Side-chain substitutions in a minibinder against YdbP

The starting design was an 89-residue helical minibinder that sat with its first and third helices against a largely loop-built surface of YdbP, a thioredoxin-like protein from Bacillus subtilis. All structures and binding effects described here were computed rather than measured.

Target sequence: MKKITTNEQFNELIQSDKEIIVKFYADWCPDCTRMNMFIGDILEEYNQNDWYELNKDELPDLAEKYQVMGIPSLLIFKNGEKTAHLHSANAKTPEEVTEFLSEHIS

Starting binder sequence: QSLLKAVAAIFVDLILKAGENITKEGFKEILDSLEKAARILIELGEPKKKIISLLDHIYEKYVYYVPDDEEMLEFGKKEYEEVRRRLEQ

Structure prediction before any mutation:
């Protein structure tokens, strides 16, 4: 996943006319470590989509804007708008993540 | 940092052990203990923004354990917002 490090970079990337997937994470989060252990196969399955990650603590204004409280969270953007949001409580297993993606990626 | 990560693991484990059986008293105890740990971490140099981020994470887990219980949701929101406000000062 490519890392987003500025608000300007994020605002440009979400304008894509294809769904992009953005993972919000933090360095201290044990749940983020768990997702990193299983996400590799999912990245391969959805390799047609652009995947990004951003650190919630480095970009707190974006986490606030999109109401990301728990981490990791997966948000999908298209044409400047958030089209789907997988809250961290529902992102515990590979099956939950793949079900979410299958429902929201065209 | 390793200390913040250890504290985060402890509180994530506490809320997960309670799960759907979480009570008002239990959640208040978790929040009170988290606030005490948070103040120590801040005194040791951890940025407030990371501490607030951990608090938000614990609150999200609470919300997902009591999703259809308006009384528990209102209680949890009130307690969480009070702790958040105190830590932001």
């Amino acid at each position: 996943m490519k890392k987003i490090t500025t608000n300007e970079q994020f605002n440009e990337l979400i304008q894509s006319d294809k769904e992009i997937i953005v993972k919000f994470y933090a360095d201290w989060c044990p749940d983020c470590t768990r997702m990193n252990m299983f996400i590799g196969d999912i990245l391969e399955e959805y390799n047609q989509n652009d995947w990004y990650e951003l650190n919630k603590d480095e970009l707190p204004d974006l986490a606030e804007k999109y109401q990301v409280m728990g981490i990791p969270s997966l948000l999908i953007f298209k044409n400047g708008e958030k089209t789907a949001h997988l809250h961290s409580a529902n992102a515990k297993t590979p099956e939950e993540v793949t079900e979410f993606l299958s429902e929201h990626i065209s | 940092q390793s200390l913040l990560k250890a504290v985060a693991a402890i509180f994530v484990d506490l809320i997960l052990k309670a799960g759907e059986n979480i009570t008002k008293e239990g959640f208040k105890e978790i929040l009170d203990s988290l606030e005490k740990a948070a103040r120590i971490l801040i005194e040791l140099g951890e940025p407030k923004k990371k501490i607030i981020s951990l608090l938000d994470h614990i609150y999200e887990k609470y919300v997902y354990y009591v999703p259809d219980d308006e009384e528990m949701l209102e209680f949890g929101k009130k307690e969480y917002e009070e702790v958040r406000r105190r830590l932001e000062q």

The binder's L4, K5, A8, S53, L54 and H57 surrounded target W28, with V12 resting on target P30. Binder D56, Y59 and Y80 gathered around target M69. Between these patches, binder H57 hydrogen-bonded to target D31 and the backbone of target I71, while binder K61 formed a salt bridge with D31.

The predicted binding outcome for Y59L, compared with the start as the running best, was a loss. The tyrosine on helix 3 had lain against target M69, and the leucine variant could not be placed reliably. Methionine packs well against aromatic rings, which leucine may have been unable to replace.

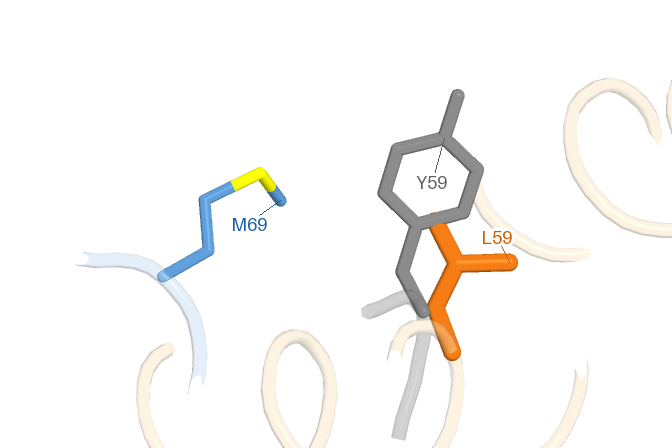
Y59L beside target M69, with the old side chain in gray, the new one in orange and target residues in blue. The close-ups each come from a single predicted structure, whose polar contacts are dashed; a bond that most other predictions lack is treated as absent in the text.

K5L pushed predicted binding downward. This helix 1 lysine had leaned on target W28, as lysines often do on tryptophan rings. With leucine there was no dependable arrangement of the complex, so the cause remained uncertain.

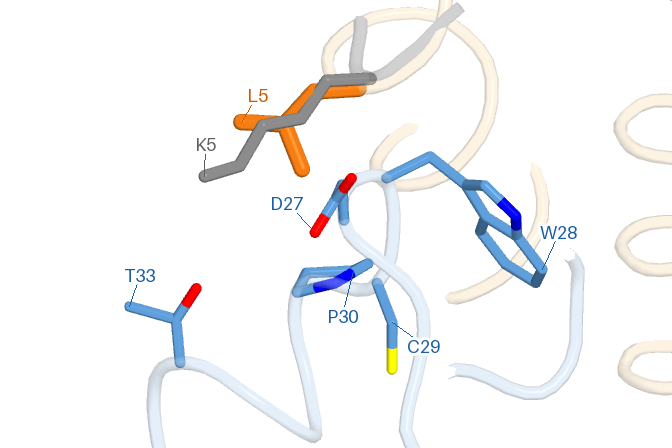
K5L near target D27, W28, C29 and P30.

Relative to the running best, Y64E weakened the modelled association. The helix 3 tyrosine had hydrogen-bonded to target H87 and touched both H87 and A89. The variant's position on the target was uncertain, but a negative charge may have been unwelcome here.

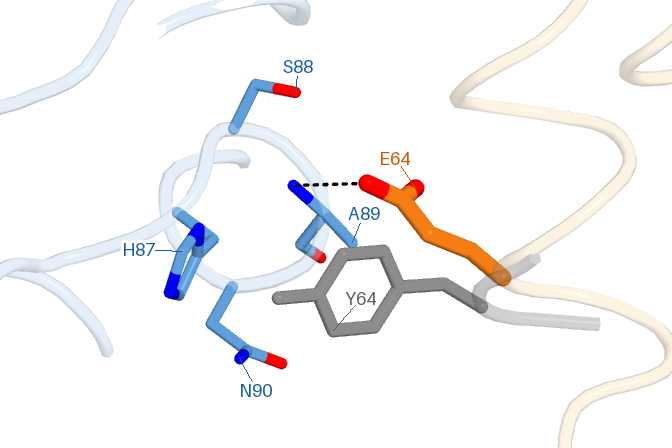
Y64E beside target H87, S88, A89 and N90.

In predicted binding, the Y59F variant was severely impaired. Phenylalanine retained the ring that had met target M69, yet no trustworthy placement emerged. Since both replacements at this position lacked the hydroxyl, that group may have mattered, although the contacts did not show how.

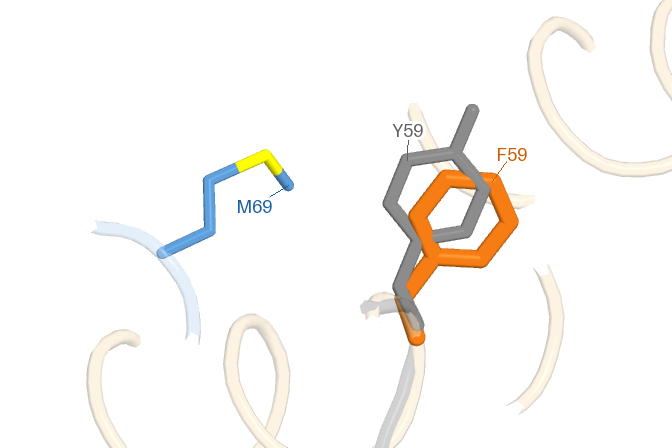
Y59F next to target M69.

Once K49R was introduced, the computed interaction strengthened. The helix 3 lysine had only grazed target D57, whereas arginine lay against target D57 and P60, and binder H57 added contact with target C29. Arginine's longer reach and broad charged end plausibly suited the acidic D57. This variant became the running best.

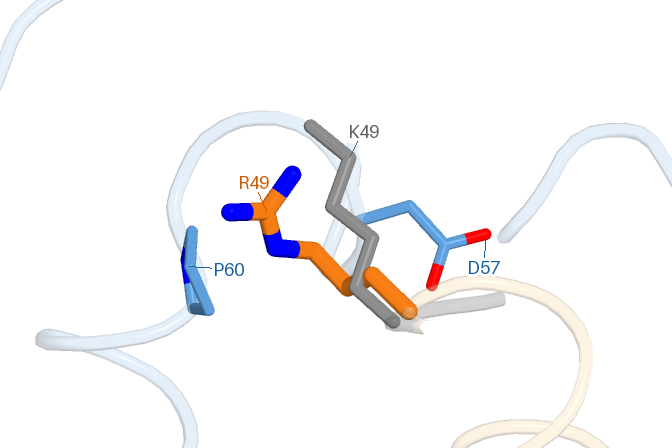
K49R with target D57 and P60.

With K5F+Y64S, predicted binding held about steady. Phenylalanine extended position 5's contact from target W28 to C29 and P30, while serine at 64 scarcely reached target A89, where tyrosine had rested. The two effects could have been small or could have cancelled, and neither substitution was kept.

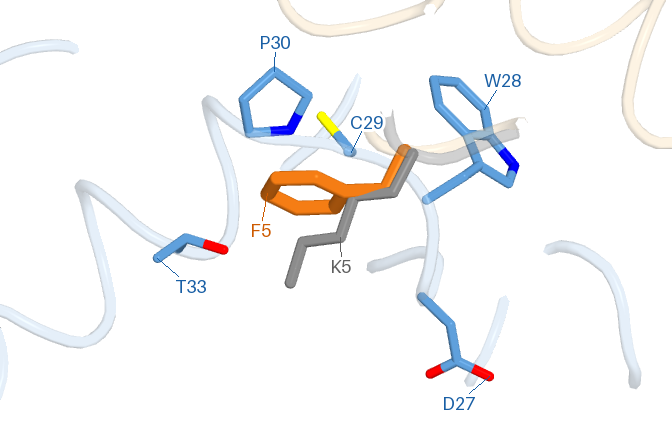
K5F, one of the paired substitutions, near target W28, C29 and P30.

Against the running best, the computed outcome for L16D+E60A was a large gain. On helix 1, L16 had made no consistent contact, and aspartate put a like charge near target D31, which hardly explained the result. On helix 3, alanine kept E60's contact with target M69 but gave up its packing and backbone hydrogen bond with target G70. Removing a partly buried charge may have helped, but neither substitution was tested alone. Both were carried forward.

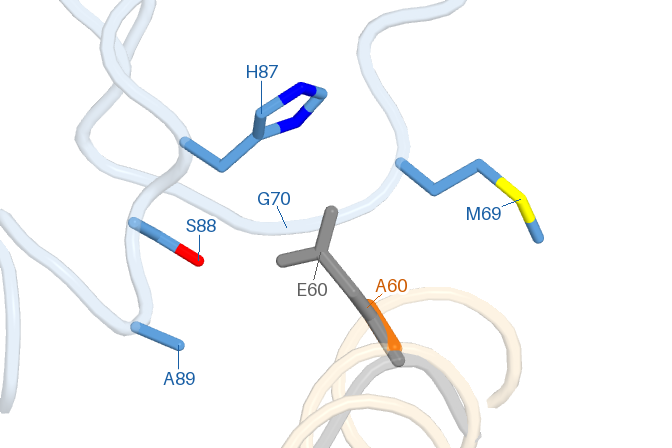
E60A, one of the paired substitutions, near target M69, G70 and S88.

D56N+K61T drove predicted binding sharply downward. On helix 3, asparagine still touched target M69, but threonine lost the lysine's salt bridge to target D31. Binder H57 also lost its hydrogen bond to D31 and its contact with target C29. A new salt bridge from binder D16 to target K92 evidently did not compensate. Leaving D31 without these partners was a plausible cause, though the substitutions were not separated.

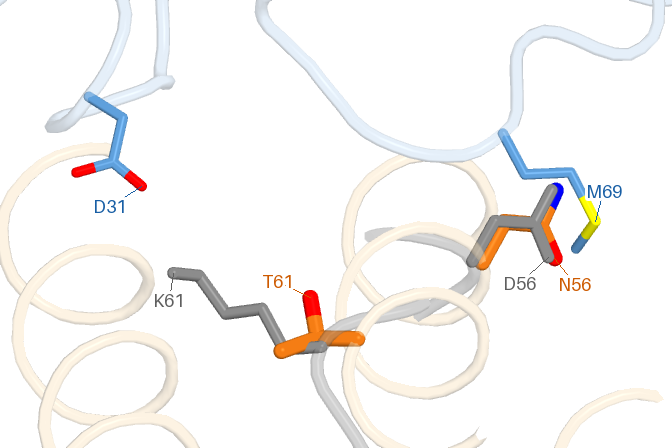
D56N+K61T with target D31 and M69.

Compared with the running best, Y64G strengthened the predicted association. Glycine surrendered the tyrosine's hydrogen bond and packing with target H87 and only brushed A89, so the contacts did not explain the gain. Given the earlier loss with glutamate, this spot may have preferred something small and uncharged. Y64G joined the running best.

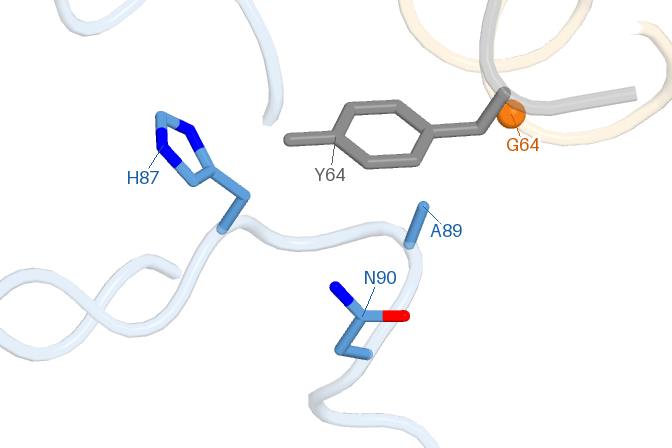
Y64G beside target H87, A89 and N90.

The A60V variant was impaired in modelled binding. Valine kept alanine's contact with target M69 and added target G70. Its branched side chain may have crowded that loop, and valine also favors helices less than alanine does.

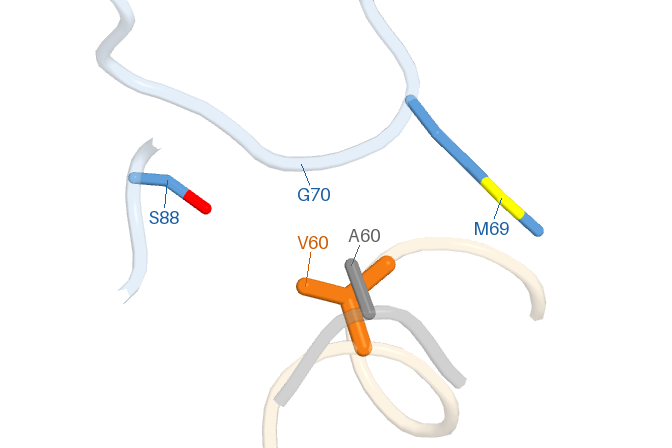
A60V near target M69, G70 and S88.

When L54Y was introduced, the predicted interaction weakened. Tyrosine on helix 3 still met target W28, as leucine had, but binder A8 lost its contact with that tryptophan. The larger ring may have disturbed the fit of the two helices around it.

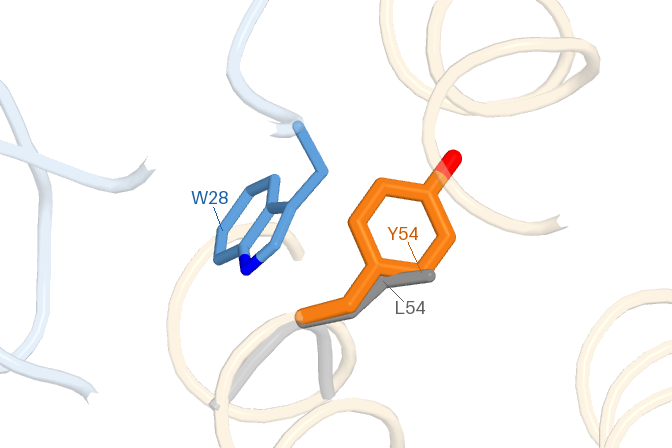
L54Y against target W28.

With H57M, computed binding weakened. Methionine preserved this helix 3 position's packing with target W28, C29, D31 and I71, but lost G70 and both hydrogen bonds. A flexible nonpolar chain could apparently fill the space without satisfying its polar groups.

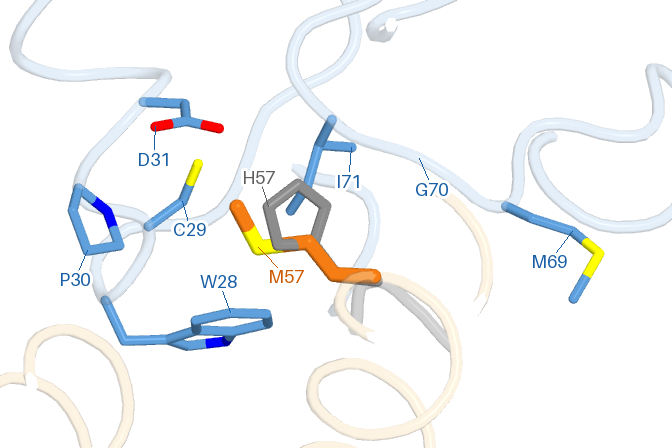
H57M among target W28, C29, D31, G70 and I71.

The expected outcome for L54D, set against the running best, was a large loss. Leucine had packed against target W28, and the aspartate variant had no reliable bound arrangement. Burying a charge beside the tryptophan was probably costly.

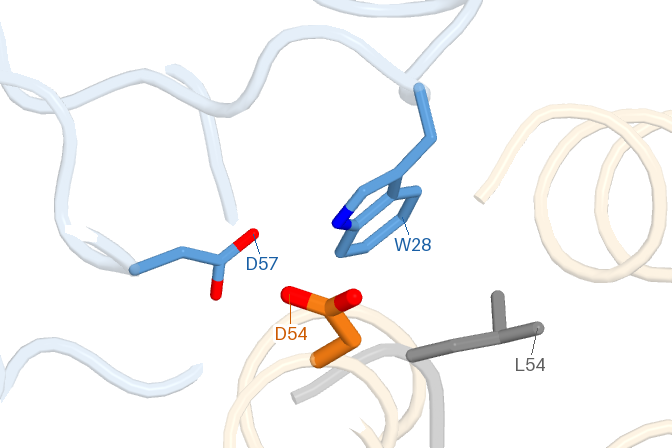
L54D, laid onto the earlier design's pose, with target W28 and D57.

V12S+H57S moved predicted binding downward. Serine at 12, on helix 1, only skimmed target P30 and D31, where valine had sat against P30. Serine at 57 kept only target W28 and lost both hydrogen bonds. Either shortfall could have contributed.

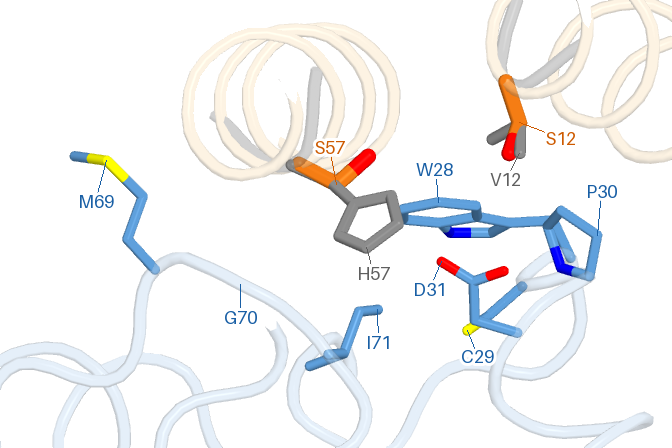
V12S+H57S near target W28, P30, D31 and I71.

Relative to the running best, K5A left the modelled association about the same and was not kept. Alanine still touched target W28, suggesting that the lysine's charge and length were dispensable. The earlier loss with leucine may therefore have reflected its shape or the different background.

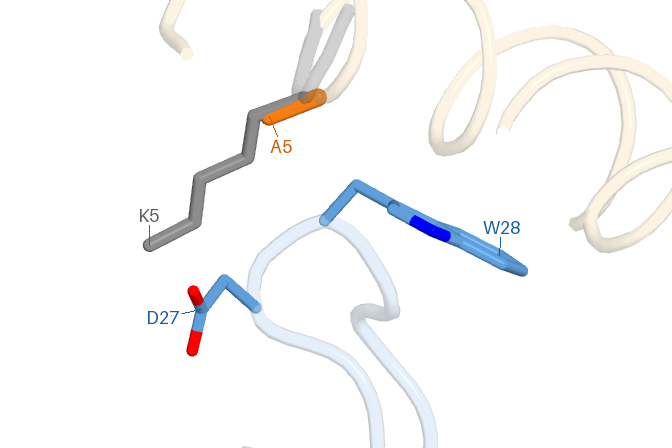
K5A beside target D27 and W28.

In computed binding, the H57L variant was badly impaired. Leucine retained target W28, G70 and I71 as neighbors but lost C29, D31 and both hydrogen bonds. As with methionine, leaving polar target groups unpaired was a likely cost.

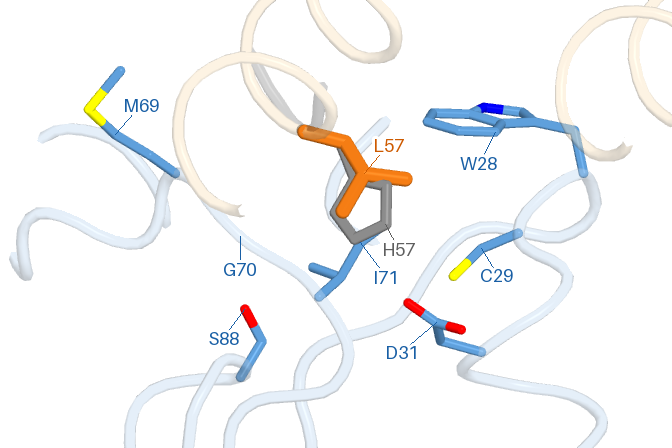
H57L among target W28, D31, G70 and I71.

Once L54V was introduced, the predicted interaction persisted largely unaltered. Valine met target W28 just as leucine had, so a compact aliphatic side chain seemed sufficient where tyrosine and aspartate had not been. The running best kept leucine.

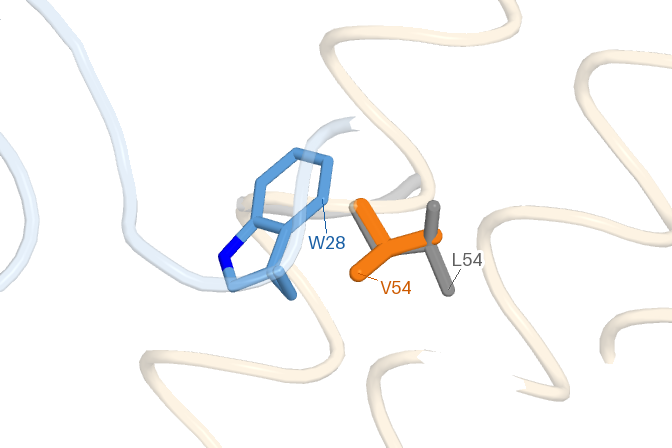
L54V against target W28.

With H57W, predicted binding weakened greatly. Tryptophan kept the hydrogen bond to the target's I71 backbone and reached target P30, but lost contact with G70 and the hydrogen bond to D31. Every replacement for H57 had lost that D31 bond, which pointed to its importance, and here bulk may have added to the cost.

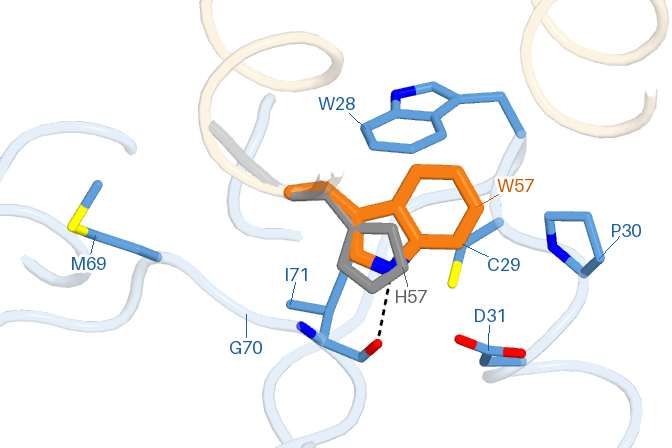
H57W among target W28, C29, P30, D31 and I71.

The best design overall was L16D+K49R+E60A+Y64G, predicted to bind far better than the start. In its confidently modelled interface, binder R49 hydrogen-bonded to the backbone of target D57.

Final binder sequence: QSLLKAVAAIFVDLIDKAGENITKEGFKEILDSLEKAARILIELGEPKRKIISLLDHIYAKYVGYVPDDEEMLEFGKKEYEEVRRRLEQ

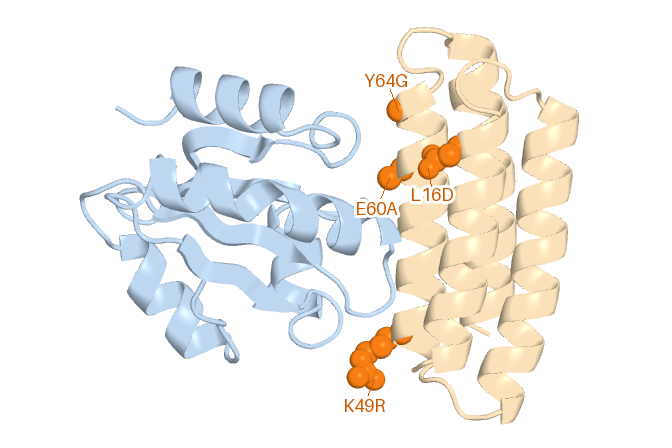
The whole final complex, with the target in pale blue, the binder in pale orange and the side chains that differ from the start as orange spheres.

Taken together, the predictions favored a binder that enclosed target W28 and M69 while giving target D31 polar partners. Around W28, they favored binder L4 and A8, lysine or alanine at 5, and leucine or valine at 54, with V12 on the neighboring target P30. Around M69, they favored tyrosine specifically at binder position 59, alongside D56 and Y80. At the center they preferred binder H57, with its two hydrogen bonds, over every alternative tried, and the support for K61 came only from a paired substitution.

At the edges, the predictions favored arginine at binder position 49, glycine at 64, and alanine at 60 together with aspartate at 16. They argued against a negative charge or a large ring at 54, leucine at 5, valine at 60 and glutamate at 64. On this surface, suitable size and well-placed polar groups appeared to count for more than additional contacts.